The target is antirepressor protein Cro from Enterobacteriaceae.

Target sequence: MHECLKNKIHQKGLSQAGIARLIGLPQQVVSRWANGHQIPASRVLQLCEIMEWTVTPHELRPDIYPNPTDGLPCGNKCMANESLAVNNENHP

Starting antibody Fv, numbered sequentially along each chain: VH: QVQLVQSGAEVKKPGASVKVSCKAFGYTFTYYDLHWVRQAPGQGLEWVGWINPKSGGTNYAQKFQGRVTMTRDTSISTAYMELSRLRSDDTAVYYCARERYLSGALTIWGQGTMVTVSS VL: DIQMTQSPSSVSASVGDRVTIACRASESIDYVLNWYQQRPGKAPQLLIYAADKLHSGVPSRFSGSGSGTDFTLTINSLQPEDFATYYCQQDFSDHTTFGGGTKLEIK

In silico complex, binder last:
Amino acid sequence: MHECLKNKIHQKGLSQAGIARLIGLPQQVVSRWANGHQIPASRVLQLCEIMEWTVTPHELRPDIYPNPTDGLPCGNKCMANESLAVNNENHP
Amino acid sequence: QVQLVQSGAEVKKPGASVKVSCKAFGYTFTYYDLHWVRQAPGQGLEWVGWINPKSGGTNYAQKFQGRVTMTRDTSISTAYMELSRLRSDDTAVYYCARERYLSGALTIWGQGTMVTVSS
Amino acid sequence: DIQMTQSPSSVSASVGDRVTIACRASESIDYVLNWYQQRPGKAPQLLIYAADKLHSGVPSRFSGSGSGTDFTLTINSLQPEDFATYYCQQDFSDHTTFGGGTKLEIK
């Protein structure tokens, strides 16, 4: 299994305990998610926000978010003709 | 500039309590967890606990459970650590330290507060 | 709680030497290991976080490596200002813990 969440947490220099402190859960719960256990539906968007959307709702729960852009914040205008929607703004 | 400024040295008798303050400057106080770490003379670093300044949530090392209380006043960007039923082996420098966002790595340290417990 | 064991407890080395300090966790902490430098009479200062990431402003002669239970801090080309005590810290569990420290003496 590819451990996308675990790698992203490491890349950002975060700790699973640090994430757990913010969410209000035991570290062991976050560790299980990072090791591939299913993330509860109610936690998916919160975790994506904490990770600054470097992991998407589709990547975490494709059974709930079947399309790659499902659950993403629409801070930019979401154009119907841009299925990979990164409109007029830069990703610094 | 980003800094943590702690209250001054304290001398206490066994059985008393001490309350150390830690005032934050130069950053948004509620965005970062604060840790308390102590160091007895000539000894290593020992974690006491942390507080989340936004929620007020805390977690304490087992050794201090029941004797330590961590609080904060967000209106003055100040955290507090109170240690009760002091004994001579609580003599230490007490540091507050702010973590790097969600990492547990302590990037900003206060100057330390010496607490001496003697009879 | 996760126990952190540092070795050696002290080390003497000359300016220009390469020094390696070890930290071992009693159970896997993945990569969640931080290193600190404490000069006499001063608060500790962060050197390395997440096992191998250099904190801003820290000289590049410092580096960290390891994962799981075994971690190292390396100082290349030791300088006189590196005379200090070094601590590792894990933040993998809900109760963060420090190693016992390694005192570096320059001779």
């Amino acid at each position: 299994m590819h451990e996308c969440l675990k790698n992203k947490i490491h890349q950002k220099g975060l700790s699973q305990a640090g994430i757990a402190r913010l969410i209000g859960l035991p570290q062991q719960v976050v560790s299980r998610w990072a090791n591939g256990h299913q993330i509860p539906a109610s936690r998916v968007l919160q975790l994506c926000e904490i990770m600054e959307w470097t992991v998407t709702p589709h990547e975490l729960r494709p059974d709930i978010y079947p399309n790659p852009t499902d659950g993403l914040p629409c801070g930019n205008k979401c154009m119907a003709n841009e299925s990979l929607a990164v409109n007029n703004e830069n990703h610094p | 500039q980003v800094q943590l400024v702690q209250s001054g040295a304290e001398v206490k008798k066994p059985g008393a309590s001490v309350k150390v303050s830690c005032k934050a400057f130069g950053y948004t106080f509620t965005y970062y967890d604060l840790h308390w770490v102590r160091q007895a003379p000539g000894q290593g670093l020992e974690w006491v606990g942390w507080i989340n300044p936004k929620s007020g949530g805390t977690n304490y090392a087992q050794k201090f459970q029941g004797r330590v209380t961590m609080t904060r006043d967000t209106s003055i960007s100040t955290a507090y650590m109170e240690l009760s039923r002091l004994r001579s082996d609580d003599t230490a420098v007490y540091y507050c330290a702010r973590e790097r966002y969600l990492s547990g790595a302590l990037t900003i340290w206060g100057q330390g507060t010496m607490v001496t417990v003697s009879s | 709680d996760i126990q952190m064991t540092q070795s050696p407890s002290s080390v003497s080395a000359s300016v220009g030497d390469r020094v390696t300090i070890a930290c071992r966790a009693s159970e896997s902490i993945d990569y969640v290991l931080n290193w600190y430098q404490q000069r006499p009479g001063k608060a500790p200062q962060l050197l390395i976080y997440a096992a191998d990431k250099l904190h801003s402003g820290v000289p590049s002669r410092f580096s960290g490596s390891g994962s799981g239970t075994d971690f190292t801090l390396t100082i290349n080309s030791l300088q006189p200002e590196d005379f200090a005590t070094y601590y590792c810290q894990q933040d993998f569990s809900d109760h963060t813990t420090f190693g016992g420290g390694t005192k570096l003496e320059i001779k």

All structures and binding effects here are computed estimates that only experiments could confirm.

Round 1 makes the light-chain swap K53R in CDR-L2, where Lys53 rests against the target's His10, Gln11 and Gly13. Predicted affinity rises sharply, and this becomes the working design. Arg53 hydrogen-bonds to the backbone of target His10 and Gln11, probably because its guanidinium group suits the carbonyls exposed near a helix end. Elsewhere, heavy Asn52, heavy Tyr101 and light Tyr31 gain contacts, while light Tyr49 leaves target Gly13.

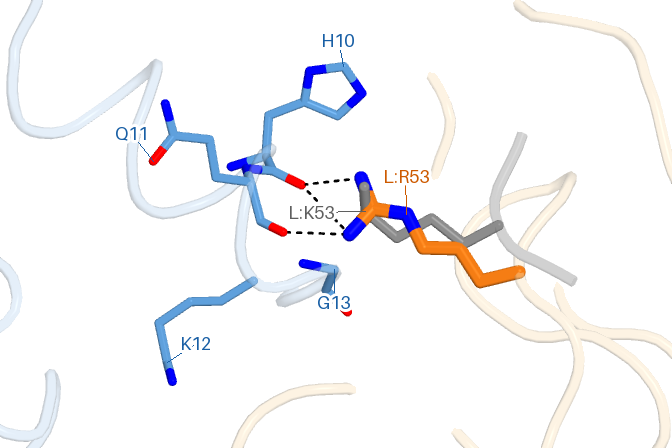
Light K53R near target His10 to Gly13, with the old side chain gray, the new one orange and target residues blue. Dashes in these pictures mark polar contacts in a single prediction; the text goes by what most predictions agree on, which may be fewer bonds.

Round 2 tries light R53Q, replacing the arginine that bonds to target His10 and Gln11. Per the model, this probably impairs recognition severely, so Arg53 stays. Glutamine makes no steady contact. It can donate hydrogen bonds, but likely lacks the reach and charge needed here.

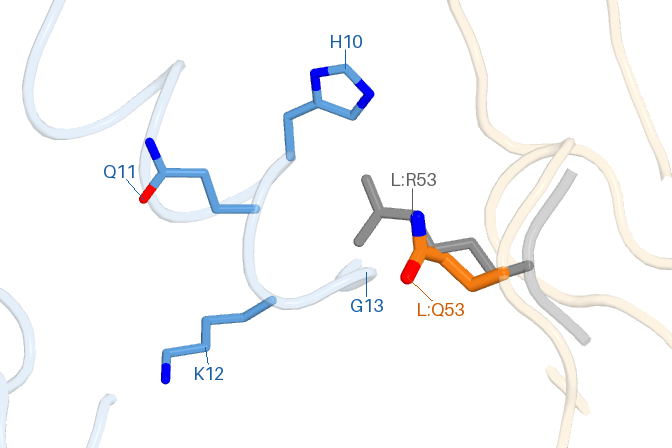
Light R53Q beside target His10, Gln11, Lys12 and Gly13.

Round 3 tests light S93D in CDR-L3, where the serine grazes target Ala17. Predicted affinity stays about the same, and the swap is not kept. Aspartate only brushes target Ala17 and Gln27, which suggests a position too peripheral for the added charge to matter.

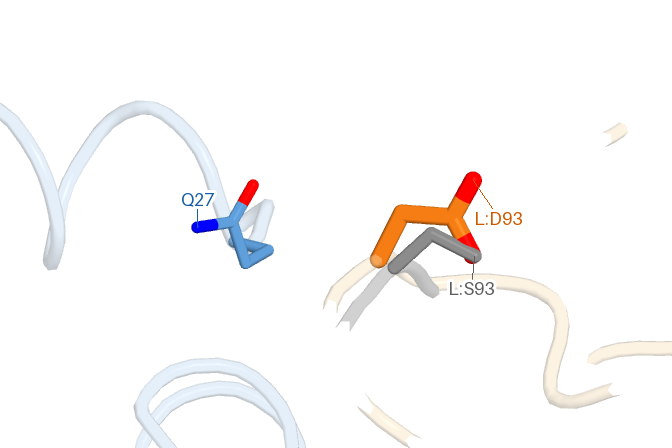
Light S93D beside target Gln27.

Round 4 puts an aliphatic side chain in place of the backbone-binding arginine, with light R53L. The variant is predicted to bind far more weakly than the working design. The model cannot place it reliably on the target, so its contacts are unknown, but leucine's side chain has no way to donate hydrogen bonds.

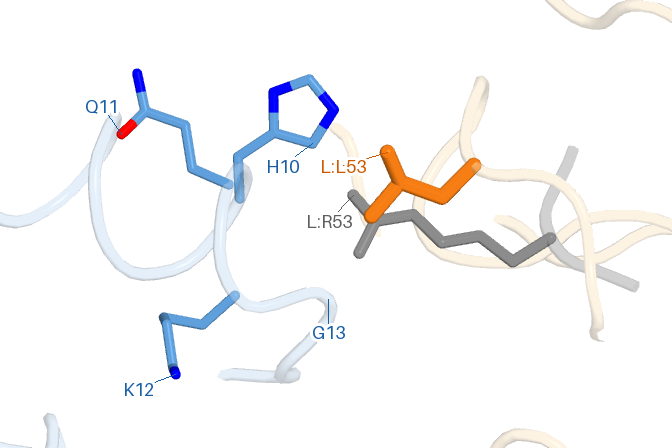
Light R53L with target His10 to Gly13.

Round 5, light R53F, offers target His10 and Gln11 an aromatic ring instead of that arginine. It comes out as a much weaker predicted binder and is set aside. No trustworthy structure emerges. Bulk apparently cannot substitute for a long, charged hydrogen-bond donor.

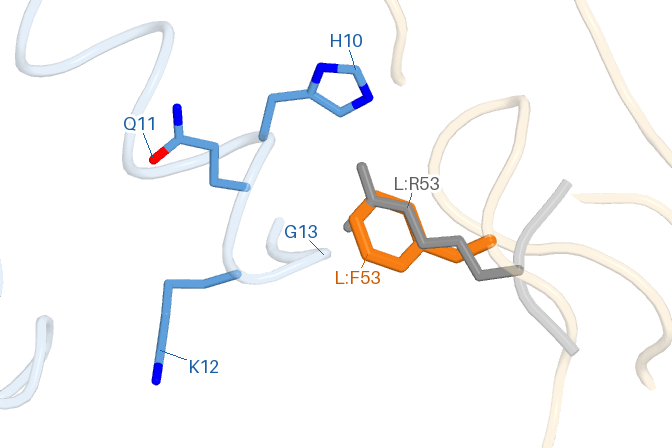
Light R53F with target His10 to Gly13.

Round 6 moves to CDR-H3 with heavy R100G. Arg100 hydrogen-bonds to the backbone of target Lys12. With this swap, binding should weaken greatly, so the arginine remains. The binding geometry becomes uncertain. Glycine removes the bonding side chain and may also loosen the loop.

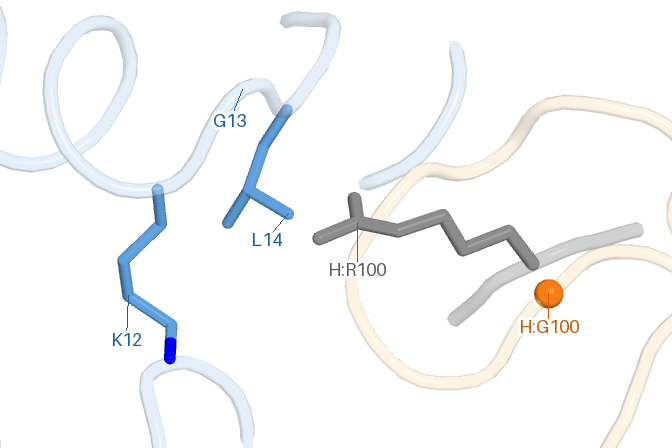
Heavy R100G, laid onto the earlier design's pose, near target Lys12, Gly13 and Leu14.

Round 7 reverses a charge with heavy E99R, where Glu99 forms a salt bridge with target Arg21. The affinity prediction points steeply down, and Glu99 stays. There is no dependable model of the complex, but repulsion between the two arginines is a likely cause.

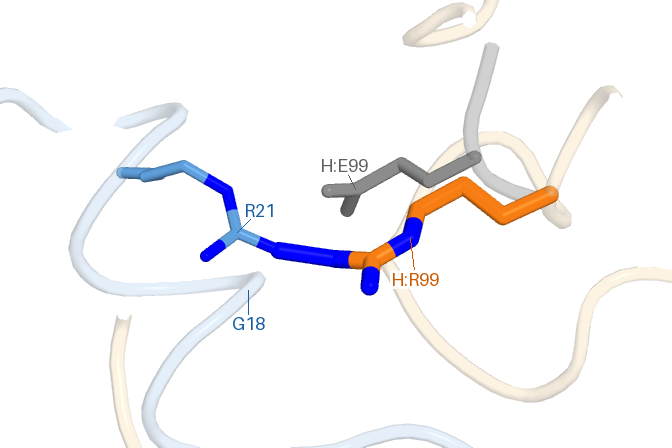
Heavy E99R beside target Gly18 and Arg21.

Round 8 tests heavy Y101F. Tyr101 lies against target Leu22, Ile50 and Glu52 and hydrogen-bonds to the Ile50 backbone. In the model, recognition probably suffers badly, and the swap is dropped. Phenylalanine only skims target Leu14 and Glu52, although light Phe92 gains a backbone hydrogen bond to target Gln27. The tyrosine hydroxyl seems to anchor the ring.

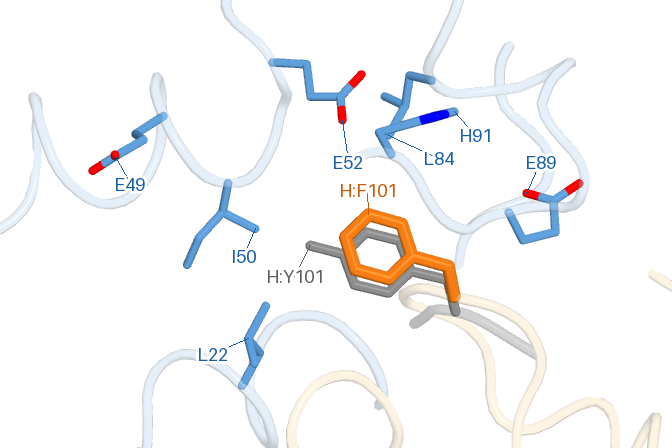
Heavy Y101F with target residues including Leu22, Ile50 and Glu52.

Round 9 makes heavy Y31K in CDR-H1, where the tyrosine has only glancing contact with target Leu22 and Asn90. Predicted affinity goes up, and the swap joins light K53R in the working design. Lys31 forms a salt bridge with target Glu52. The gain plausibly comes from trading an underused ring for a flexible, complementary charge.

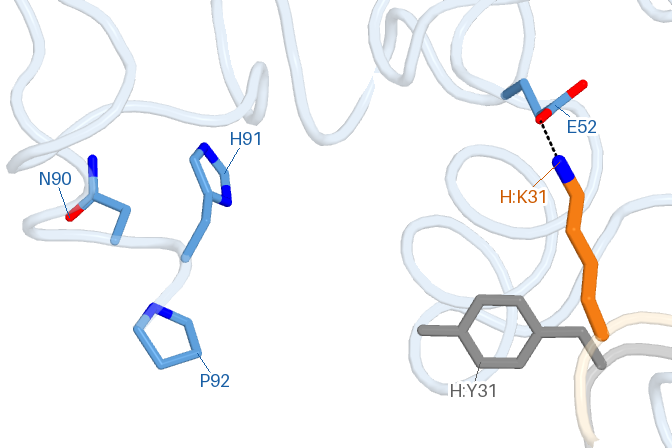
Heavy Y31K near target Glu52, Asn90, His91 and Pro92.

Round 10 tries light V32T in CDR-L1, where valine sits against target Ser15. This variant is a weaker predicted binder than the working design and is not kept. Threonine still meets Ser15, while light Asp94 loses target Pro26 and heavy Leu102 gains target Met51. Since the shapes are similar, added polarity may be the cost, though the contacts do not settle it.

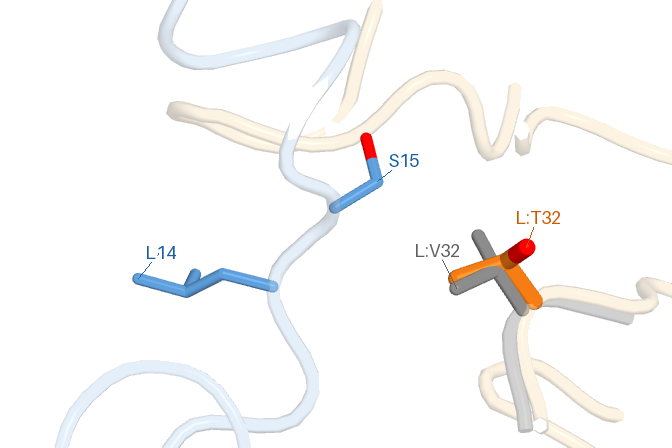
Light V32T beside target Leu14 and Ser15.

Round 11 introduces heavy G104Y at a CDR-H3 glycine that lightly touches target Ser15 and Arg21. The result is a far weaker candidate by prediction, so Gly104 stays. The model finds no convincing way to dock it. There may be no room for a ring, or the loop may need glycine's backbone freedom.

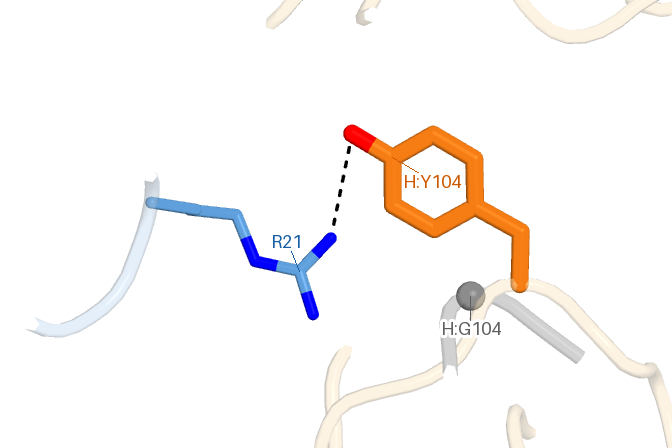
Heavy G104Y beside target Arg21.

Round 12 applies heavy Y101F with heavy Lys31 now present. Here Tyr101 contacts target Leu22 and Glu52 and bonds to the Ile50 backbone. Binding is expected to weaken, and tyrosine is retained. Phenylalanine keeps only the Glu52 contact, with some packing shifts elsewhere. Both backgrounds thus point to the hydroxyl's importance.

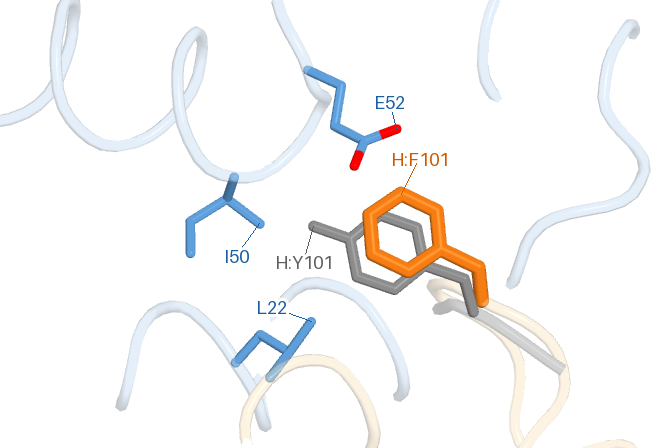
Heavy Y101F beside target Leu22, Ile50 and Glu52.

Round 13 enlarges the valine next to target Ser15 with light V32L. The affinity estimate falls, and Val32 stays. Leucine still touches Ser15, but despite gains elsewhere, light Asp91 loses its hydrogen bond to target Ser15 and its salt bridge to target Arg21. The extra bulk probably disturbs that polar network. Taken with threonine, this suggests a spot for a small, nonpolar residue.

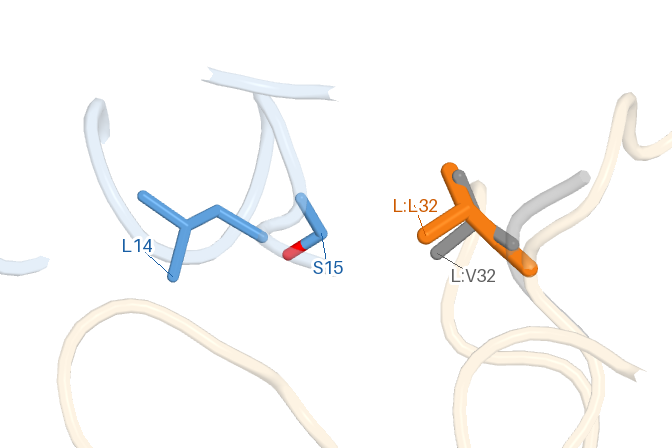
Light V32L beside target Leu14 and Ser15.

Round 14 tests light F92M, where the phenylalanine scarcely reaches target Ala17 and Gln27. Per the model, recognition probably remains intact, and the working design is unchanged. Methionine makes the same faint contacts, while heavy Leu102 slips off target Ile50. Neither side chain at this position appears to contribute much.

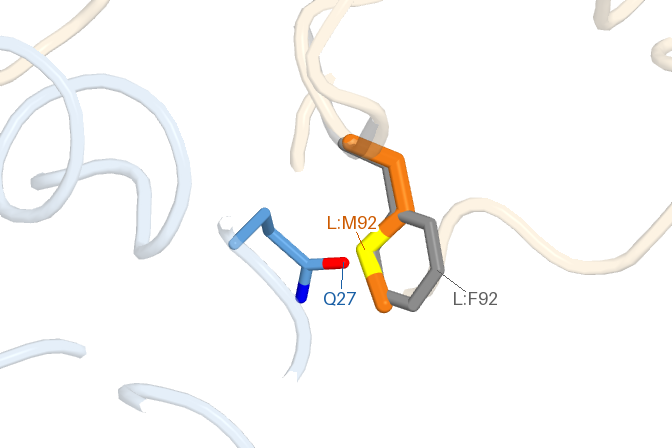
Light F92M beside target Gln27.

Round 15 makes heavy L102N. Leu102 nestles among target Leu14, Gly18, Ile19, Leu22 and Ile50, and its backbone pairs with that of Ser15. Predicted affinity goes down, so leucine stays. Asparagine keeps the Leu14, Ile19 and Ser15 contacts and bonds to the Ile50 backbone, but the remaining packing disappears, as does the salt bridge from heavy Lys31 to target Glu52. A polar amide is probably a poor match for this greasy pocket.

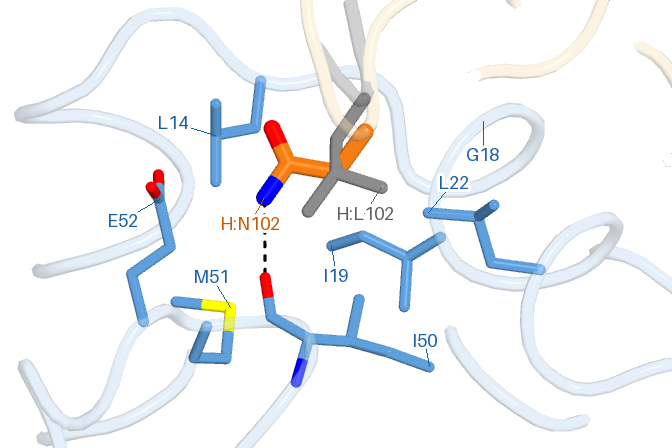
Heavy L102N among target residues including Leu14, Ile19, Leu22 and Ile50.

Round 16 shortens the acid paired with target Arg21, using heavy E99D. Its predicted binding is about that of the working design, which keeps Glu99. Aspartate preserves the salt bridge, while heavy Leu102 gains target Met51 and heavy Arg100 loses its bond to target Gly13. Charge seems to matter more here than length.

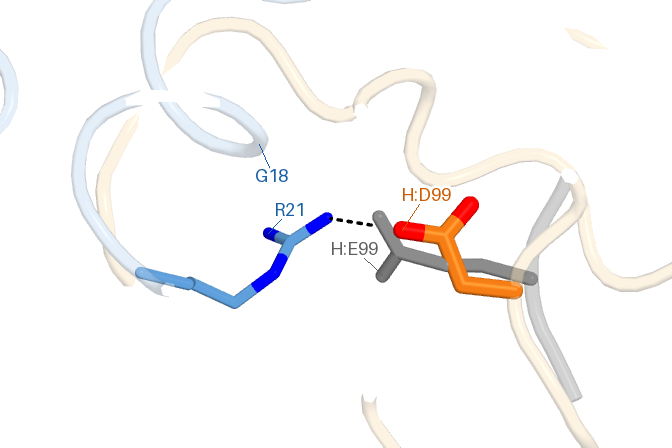
Heavy E99D beside target Gly18 and Arg21.

Round 17, heavy E99Y, replaces the same partner of target Arg21 with a neutral aromatic residue. It is computed to be a far weaker binder and is discarded. Its placement is too uncertain to read contacts from, but the result fits a need for an acid here, and crowding may contribute.

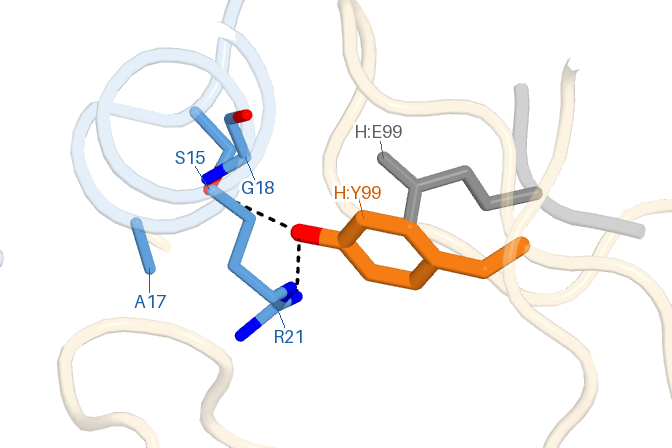
Heavy E99Y near target Ser15, Ala17, Gly18 and Arg21.

Round 18 tries heavy D33I in CDR-H1, where aspartate lies against target Arg21 and forms a salt bridge with it. Binding is expected to strengthen, and the swap is kept. Isoleucine gives up the salt bridge but presses against both Arg21 and Leu22 of the target, and heavy Leu102 gains target Met51. With heavy Glu99 and light Asp91 already pairing with Arg21, nonpolar contact may be worth more than another acid.

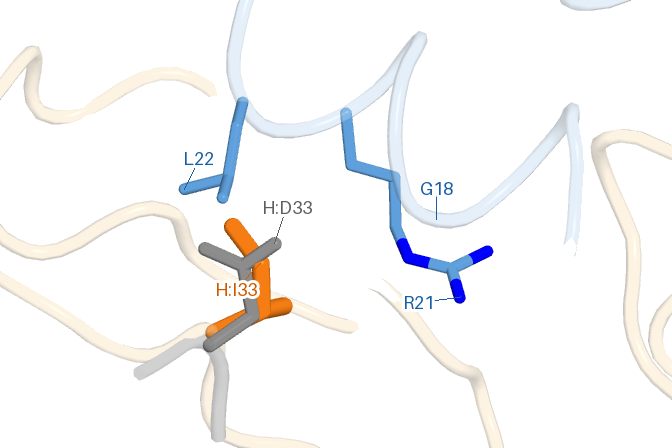
Heavy D33I beside target Gly18, Arg21 and Leu22.

The best design overall carries heavy Y31K/D33I and light K53R. Its interface is modelled with confidence, and it is predicted to bind far better than the start.

Final sequence: VH: QVQLVQSGAEVKKPGASVKVSCKAFGYTFTKYILHWVRQAPGQGLEWVGWINPKSGGTNYAQKFQGRVTMTRDTSISTAYMELSRLRSDDTAVYYCARERYLSGALTIWGQGTMVTVSS VL: DIQMTQSPSSVSASVGDRVTIACRASESIDYVLNWYQQRPGKAPQLLIYAADRLHSGVPSRFSGSGSGTDFTLTINSLQPEDFATYYCQQDFSDHTTFGGGTKLEIK

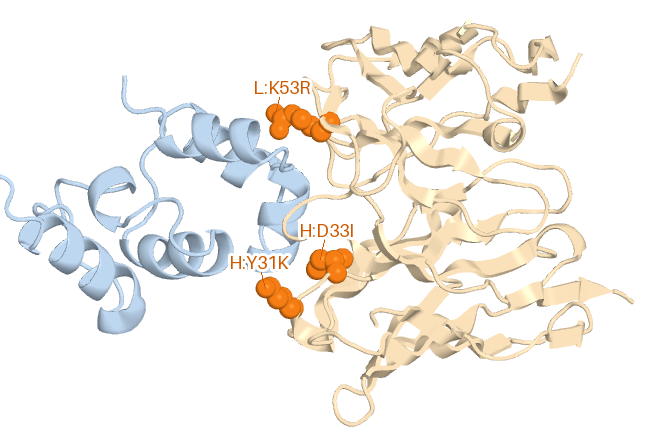
The final complex, with the target pale blue, the binder pale orange and the side chains of heavy Y31K/D33I and light K53R as orange spheres.

The predictions favor a binder that combines backbone hydrogen bonds, nonpolar packing and matched charges. Light Arg53 and heavy Arg100 supply long, charged donors for the target backbone from His10 to Gly13. Heavy Leu102 fills the target's hydrophobic pocket around Leu14, Ile19, Leu22 and Ile50, while heavy Tyr101 appears to need its hydroxyl for the Ile50 backbone. Heavy Lys31 complements target Glu52. Target Arg21 is best served by an acid of either length at heavy position 99, alongside light Asp91 and the nonpolar surfaces of heavy Ile33 and Trp50.

The predictions argue against neutral replacements for either binder arginine, a basic or aromatic residue at heavy 99, a polar amide at heavy 102 and a large ring at heavy 104. Light 32 does best as valine, without added polarity or bulk. Light 92 and 93 tolerate the swaps tried, but offer no predicted gain.